# Fitting an antibody to a ParB N-terminal domain-containing protein

How can an antibody cover aromatic and aliphatic side chains while satisfying the charged and polar groups beside them? That is the problem at this site on a ParB N-terminal domain-containing protein from Actinomycetes. Every structure and binding outcome here is computed, not measured.

Target sequence: MSQREFFQFLAYRWDVTKAQQIAATLPVHRFDPQPWFGWLNAVALNEEHISTVDLDRPIIAVRLREAEGNAMIIDGWHRIARAQREGVTALPIVVLSEDQEYQVRIFGGDKPGKHGS

Starting antibody Fv: VH: QVQLVQSGGEVKKPGASVKVSCKASGYVLKNSIISWVRQAPGQGLEWMGWIHVLFHVTKYAQKVQGRVSMTIDTHTSTANMELRSLRSDDTAVYYCAKTRSPDILDYDYDDGYVWGQGTTVTVSS VL: DVVMTQSPLSLPVTLGQPASISCRSSQSLVRSSGNNMLSWFQQRPGQSPRRLIYKASNRASGVPDRFSGSGSGTDFTLKISRVEAEDVGVYYCMQDFQHPYTFGGGTKVEIK

Co-folded model of the target and the binder:
Amino acid sequence: MSQREFFQFLAYRWDVTKAQQIAATLPVHRFDPQPWFGWLNAVALNEEHISTVDLDRPIIAVRLREAEGNAMIIDGWHRIARAQREGVTALPIVVLSEDQEYQVRIFGGDKPGKHGS
Amino acid sequence: QVQLVQSGGEVKKPGASVKVSCKASGYVLKNSIISWVRQAPGQGLEWMGWIHVLFHVTKYAQKVQGRVSMTIDTHTSTANMELRSLRSDDTAVYYCAKTRSPDILDYDYDDGYVWGQGTTVTVSS
Amino acid sequence: DVVMTQSPLSLPVTLGQPASISCRSSQSLVRSSGNNMLSWFQQRPGQSPRRLIYKASNRASGVPDRFSGSGSGTDFTLKISRVEAEDVGVYYCMQDFQHPYTFGGGTKVEIK
Repeated sequence: MSQREFFQFLAYRWDVTKAQQIAATLPVHRFDPQPWFGWLNAVALNEEHISTVDLDRPIIAVRLREAEGNAMIIDGWHRIARAQREGVTALPIVVLSEDQEYQVRIFGGDKPGKHGS
Repeated sequence: QVQLVQSGGEVKKPGASVKVSCKASGYVLKNSIISWVRQAPGQGLEWMGWIHVLFHVTKYAQKVQGRVSMTIDTHTSTANMELRSLRSDDTAVYYCAKTRSPDILDYDYDDGYVWGQGTTVTVSS
Repeated sequence: DVVMTQSPLSLPVTLGQPASISCRSSQSLVRSSGNNMLSWFQQRPGQSPRRLIYKASNRASGVPDRFSGSGSGTDFTLKISRVEAEDVGVYYCMQDFQHPYTFGGGTKVEIK
């Protein structure tokens, strides 16, 4: 059984496994997680997982067309939580474009849910 | 191009609540942070909190934590701030302000900081 | 909380002359990116504030080039190269490095 990873936030859902495949073809950037620490209260976290995540695995963010190209982090919230605890100021990140985001969006915004997704 | 129009001034008694609205004219409310800032008479500016328009994530200043609620009504393009259990030292002009969300790679707020006209709230017995 | 201290509190200036306003933070405002998370706002009499400068030295869109910002870490300066009558008002620095975001106490610029 394939274990596909998803991220859901509010009325949006993304296919993280597909996002990871796209991210493997994209450049890795340097990311300061501090502006996003305030968001940690808005996402579901497993406290036991925070200490075990690999900080060298790139964060995945996606640019949203309805946010005028602003981004949402869809993979790496536990890494951000660990960075907060440990005072880490730089993490690797990959950013998907608006078109790439829409490909991995399962539903949300102007994209209705798909049958069989 | 974007204008923020706030609700009219209010006079309240201690212990009451006030709801200040902030309506955006124009398109941009989806991809914005709405901040709330107040200014007591003869005093400087005090940040109260922000709300992300698309995701409704909020962050409040500790001074008002537990007394404040910030919400977005996407159908009317209106941000609302409710302050409960009013005290006389809550007398102030309340402003909403819009900025773009930080860019994930550049943290740039370069699209301008747009302010509403202000709403005077007077709390007196 | 990050304390923002401005000086002077009142700044009378002759038209056409330069003005300089200082802002000091109780801790560094530098992110690991190198950006200084410091903005300057202008509030003209009877009006809401307007952002002049972001990230310490970048002029916001539509702001005249007589306004400039400088500084890093904990010490920041707003300069007006030649004061015009429309520059009367109160100027505030603000940090958006960490919550709660905080403002300086303001500097009132007046024409002598």

H: and L: mark the antibody's heavy and light chains, and unprefixed residues belong to the target. Numbering runs sequentially along each chain.

## Trial 1

Problem: H:Phe55 in CDR-H2 rests against Phe9, Leu10, Trp39, Leu64 and Met72. How does changing H:Phe55 to Asp affect the favourability of binding?

Solution: Predicted binding is about the same, so the starting design stays. Aspartate loses Leu64 and Met72 but keeps Phe9 and Leu10, and its hydrogen bond to Trp39 may compensate.

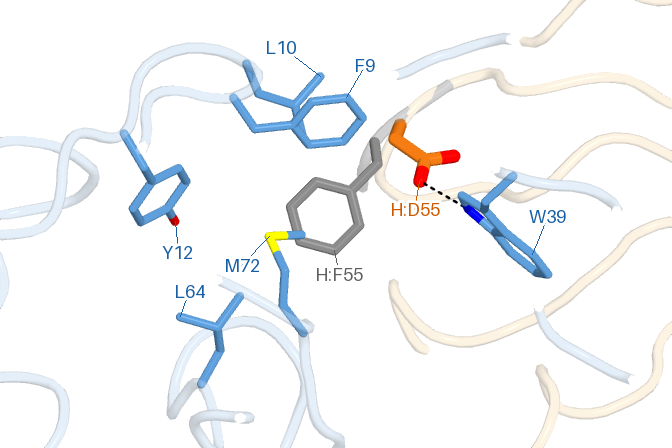
H:Phe55 to Asp, with the old side chain gray, the new one orange, and target residues including Phe9 and Trp39 blue. Here and below, any dashes link polar atoms that lie close in one sampled model; the text goes by what most predictions agree on, which may be fewer bonds.

## Trial 2

Problem: In CDR-H3, H:Thr99 makes no lasting target contact and H:Ser101 grazes Asn70. Could H:Thr99 to Ser with H:Ser101 to Glu give a tighter hold?

Solution: Yes, the predicted hold is tighter, and both substitutions are kept. The longer glutamate hydrogen-bonds to Asn70, a plausible cause, although neither change is tested alone.

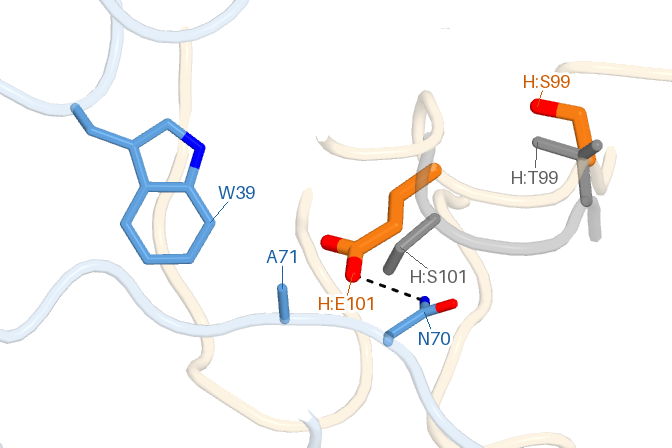
H:Thr99 to Ser and H:Ser101 to Glu, with Trp39, Asn70 and Ala71.

## Trial 3

Problem: H:Ile104 in CDR-H3 nestles among Phe31, Trp36, Ala61, Ala71, Ile73, Ile93 and Val95. L:Ser32 in CDR-L1 hydrogen-bonds with Asp32 and the Thr89 backbone. Does H:Ile104 to Leu with L:Ser32 to Ala undermine the best design so far?

Solution: Yes, predicted binding suffers, and both are dropped. Leucine, branched differently, misses Ala61 and Val95, while alanine loses the hydrogen bonds. Either loss could be responsible.

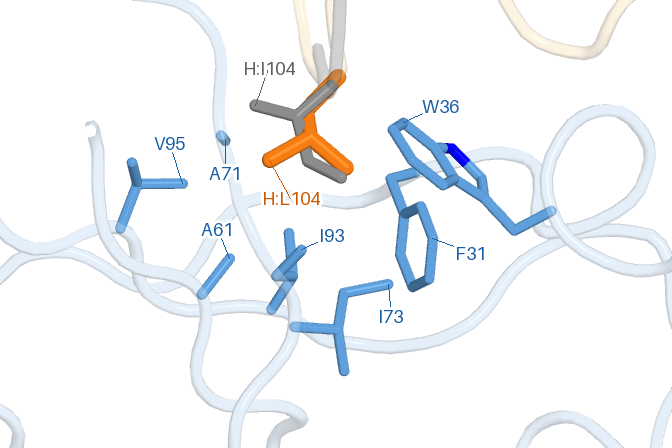
H:Ile104 to Leu, with Phe31, Trp36, Ala61 and Val95.

## Trial 4

Problem: H:Ile33 in CDR-H1 has no consistent partner on the target. Is H:Ile33 to Tyr an upgrade?

Solution: Yes, it is a predicted upgrade and carries forward. Tyrosine hydrogen-bonds to Trp39, and H:Asn31 gains a hydrogen bond to the Ala67 backbone. Tyrosine's reach and polar tip probably supply what isoleucine cannot.

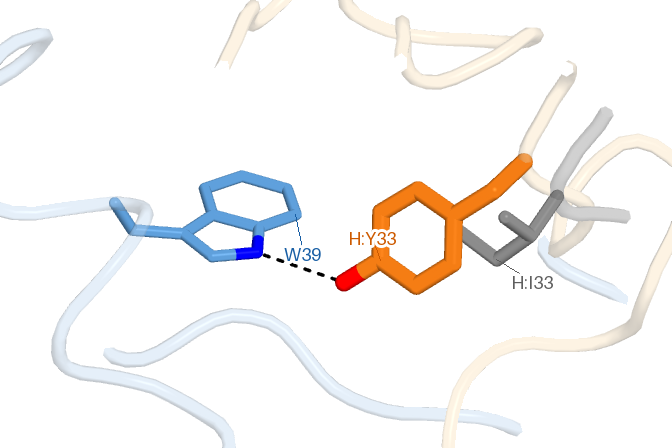
H:Ile33 to Tyr, with Trp39.

## Trial 5

Problem: H:Leu29 in CDR-H1 lies against Glu68, and H:Val57 in CDR-H2 against Phe9, Trp39 and Ala42. What do H:Leu29 to Ser and H:Val57 to Ile do to the strength of the complex?

Solution: They strengthen the modelled complex, and both stay. Serine hydrogen-bonds to Glu68, while isoleucine keeps valine's partners. A polar neighbour for the carboxylate, fuller hydrophobic packing, or both may explain the gain.

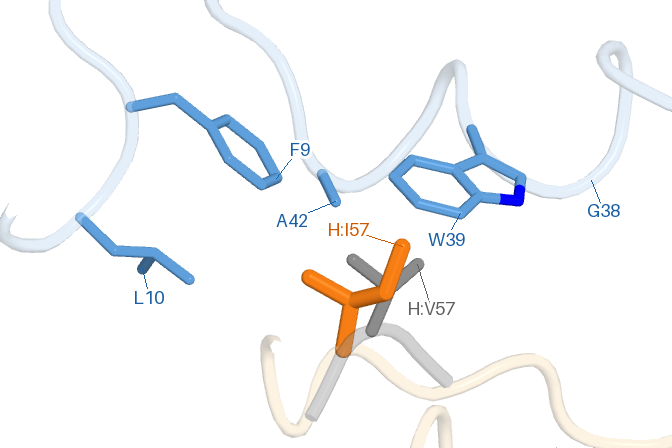
H:Val57 to Ile, with Phe9, Trp39 and Ala42.

## Trial 6

Problem: H:Phe55 now touches Tyr12 as well as its earlier partners, and L:Arg31 in CDR-L1 meets Gln34 and Pro35. Is binding worse with H:Phe55 to Ile and L:Arg31 to Asn?

Solution: Yes, it is predicted to be far worse, and neither is kept. Isoleucine loses Tyr12, Leu64 and Met72, and asparagine only brushes Asp32. Since aspartate is tolerated in trial 1, losing the ring seems an incomplete explanation. Removing arginine may matter, as may isoleucine's lack of a compensating hydrogen bond.

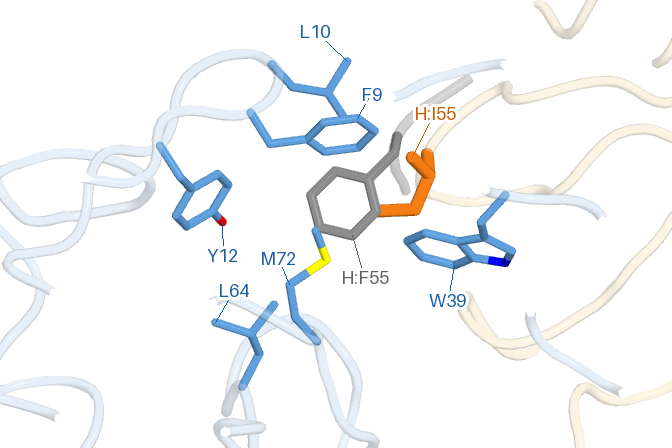
H:Phe55 to Ile, with Tyr12, Trp39, Leu64 and Met72.

## Trial 7

Problem: In CDR-H2, H:Trp50 covers Gly38 and Trp39, while H:Thr58 skims Asn41. How do H:Trp50 to Ile and H:Thr58 to Leu affect the favourability of binding?

Solution: Computed favourability falls sharply, so both are discarded. Each new side chain scarcely reaches Trp39. Losing the broad indole surface is the likelier cause, though it is not isolated.

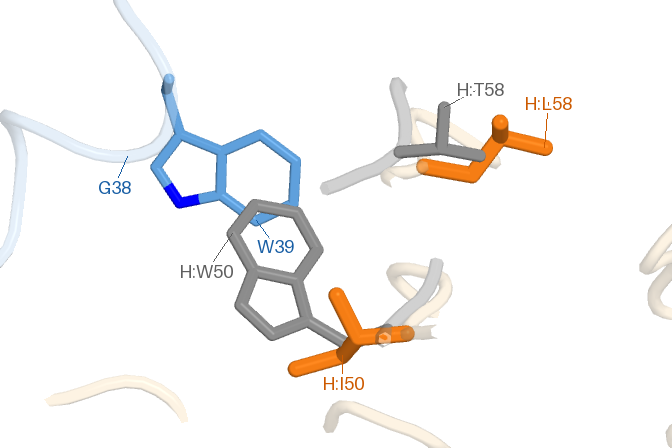
H:Trp50 to Ile and H:Thr58 to Leu, with Gly38 and Trp39.

## Trial 8

Problem: H:His52 in CDR-H2 leans on Trp39, and L:His99 in CDR-L3 grazes Gly38. Could H:His52 to Met with L:His99 to Ser tighten the hold?

Solution: No, the predicted hold is much looser, and the histidines stay. Methionine still meets Trp39, but serine contacts nothing consistently, H:Tyr33 loses its hydrogen bond and H:Trp50 leaves Gly38. One or both histidines may help position their neighbours.

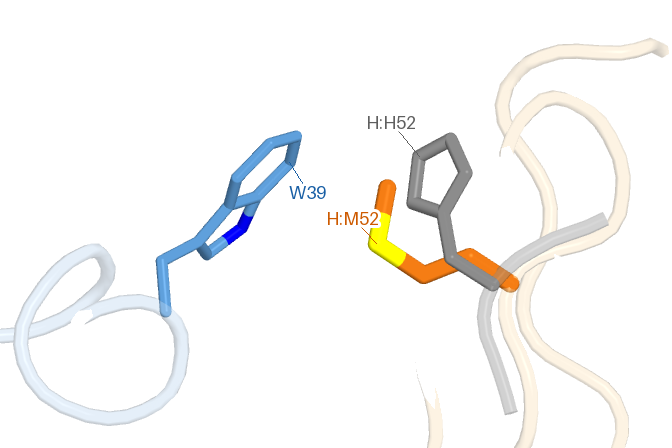
H:His52 to Met, with Trp39.

## Trial 9

Problem: H:Ile104 still occupies the hydrophobic pocket around Phe31 and Trp36. Does H:Ile104 to Pro undermine the best design so far?

Solution: Yes, modelled binding weakens, so isoleucine remains. Proline retains only Trp36 and Ala71, and hydrogen bonds from H:Tyr107 and L:Ser32 disappear. Its compact ring probably underfills the pocket and may reshape the loop.

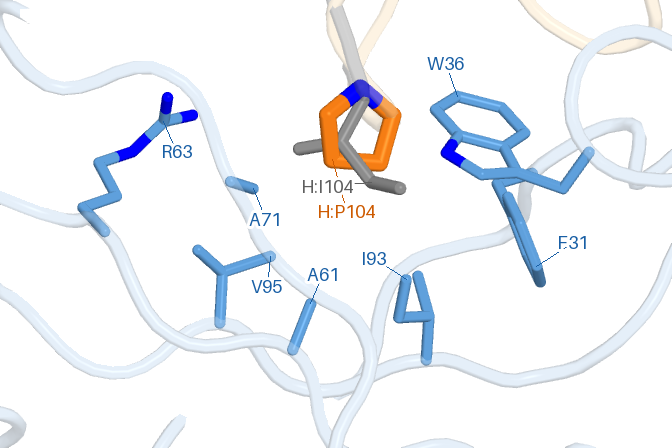
H:Ile104 to Pro, with Phe31, Trp36, Ala71 and Ile93.

## Trial 10

Problem: H:Lys30 in CDR-H1 touches Glu66, and H:His52 touches Trp39. Is H:Lys30 to Arg with H:His52 to Val an upgrade?

Solution: No, it is a large predicted downgrade and is set aside. Arginine only brushes Glu66 and Ala67, while valine still meets Trp39. These modest contact changes do not explain so large a drop.

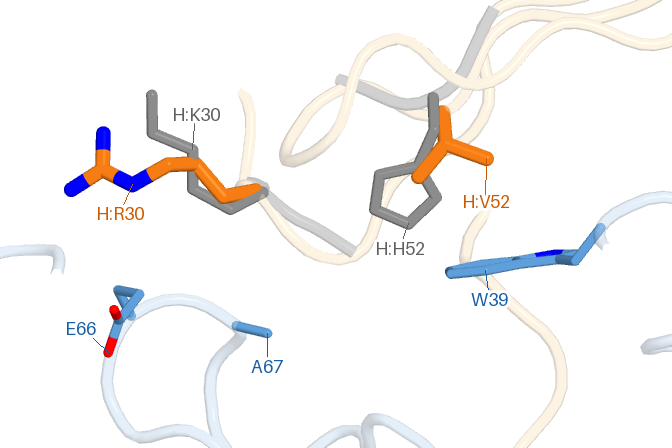
H:Lys30 to Arg and H:His52 to Val, with Trp39, Glu66 and Ala67.

## Trial 11

Problem: H:Tyr33 hydrogen-bonds to Trp39, and H:Ile57 contacts Phe9, Trp39 and Ala42. What do H:Tyr33 to Ala and H:Ile57 to Phe do to the strength of the complex?

Solution: They greatly weaken the modelled complex, and neither is adopted. Alanine cannot make the hydrogen bond, and phenylalanine loses Phe9. Trial 4 suggests that removing tyrosine contributes, but the bulkier phenylalanine may also fit poorly.

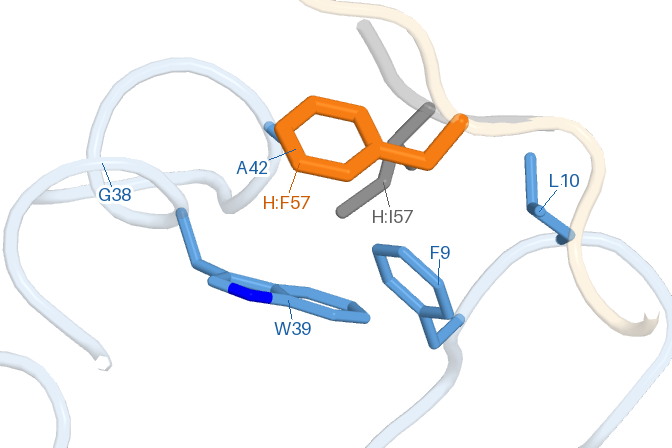
H:Ile57 to Phe, with Phe9, Trp39 and Ala42.

## Trial 12

Problem: H:Leu105 in CDR-H3 sits against His29 and Val95, while L:Ser32 hydrogen-bonds to the Thr89 backbone. Is binding worse with H:Leu105 to Gln and L:Ser32 to Asn?

Solution: Yes, it is expected to be far worse, and both are rejected. The antibody cannot be placed reliably, so its new contacts are unknown. A polar amide may be ill suited beside Val95.

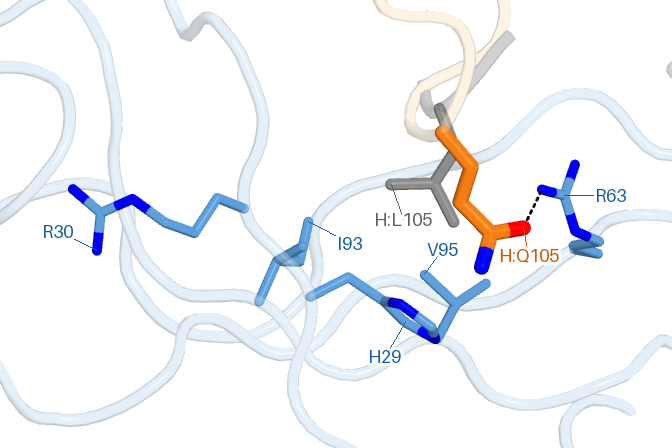
H:Leu105 to Gln, with His29, Ile93 and Val95.

## Trial 13

Problem: H:Tyr107 in CDR-H3 hydrogen-bonds to the backbone of Asp32, and L:Ser32 to that of Thr89. How do H:Tyr107 to Lys and L:Ser32 to Arg affect the favourability of binding?

Solution: Predicted favourability goes down, and neither carries forward. Both hydrogen bonds vanish. Lysine finds no stable partner, while arginine touches Ala90 but lies near Arg30, so charge repulsion may add to the cost.

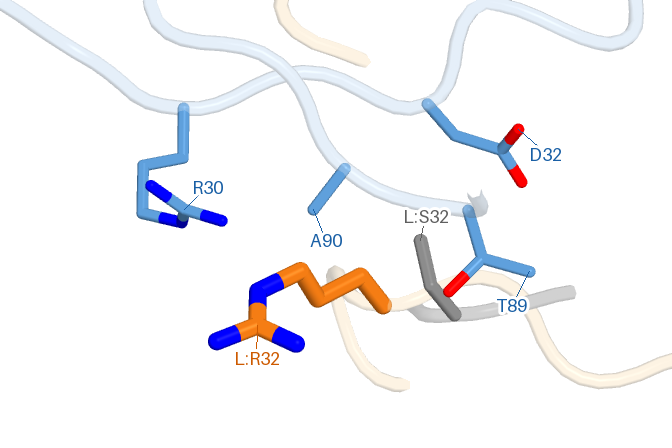
L:Ser32 to Arg, with Arg30, Asp32, Thr89 and Ala90.

## Trial 14

Problem: H:Leu105 contacts His29 and Val95, and L:His99 skims Gly38. Could H:Leu105 to Gly with L:His99 to Asn give a tighter hold?

Solution: No, the predicted hold is far looser, and both are dropped. The modelled arrangement is too uncertain to reveal contacts. Glycine removes hydrophobic surface and may loosen the loop, but the light-chain substitution could also contribute.

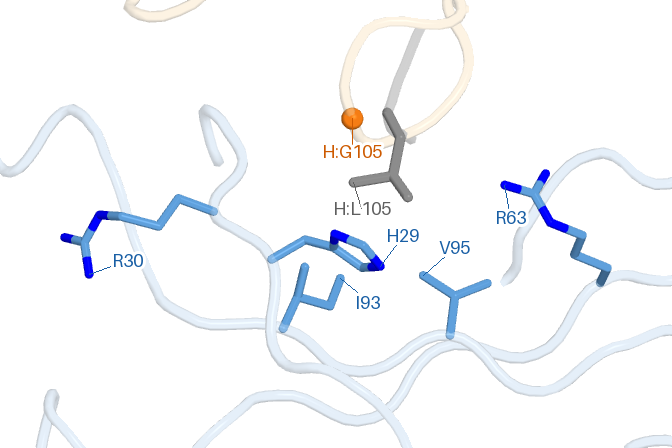
H:Leu105 to Gly, with His29, Ile93 and Val95.

## What this target wants

The best design overall combines H:Leu29 to Ser, H:Ile33 to Tyr, H:Val57 to Ile, H:Thr99 to Ser and H:Ser101 to Glu. It has a confidently modelled interface and is predicted to bind far better than the start.

Final sequence: VH: QVQLVQSGGEVKKPGASVKVSCKASGYVSKNSYISWVRQAPGQGLEWMGWIHVLFHITKYAQKVQGRVSMTIDTHTSTANMELRSLRSDDTAVYYCAKSREPDILDYDYDDGYVWGQGTTVTVSS VL: DVVMTQSPLSLPVTLGQPASISCRSSQSLVRSSGNNMLSWFQQRPGQSPRRLIYKASNRASGVPDRFSGSGSGTDFTLKISRVEAEDVGVYYCMQDFQHPYTFGGGTKVEIK

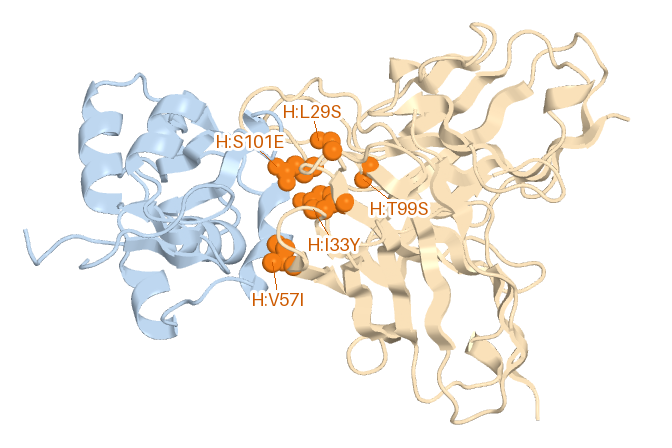
The final complex, with the target pale blue, the antibody pale orange and the substituted side chains as orange spheres.

The predictions favour aliphatic side chains in CDR-H3, with H:Ile104 filling the pocket around Phe31 and Trp36 and H:Leu105 beside Val95. Around Trp39 they favour the hydrogen-bonding H:Tyr33, the rings of H:Trp50 and H:His52, and the branched H:Ile57. H:Phe55 packs broadly, yet aspartate serves comparably in the starting design.

For the polar groups, the favoured design offers H:Ser29 to Glu68, H:Glu101 to Asn70, H:Tyr107 and the small L:Ser32 to the target backbone, and a salt bridge from H:Asp103 to Arg63.

The predictions disfavour underfilling the pocket, removing leucine's bulk from H:Leu105, replacing H:Tyr33, H:Trp50 or H:His52 with aliphatic residues, and putting positive charge near Arg30. Of these preferences, only those for H:Tyr33 and H:Ile104 are supported by single substitutions, and the others are less certain.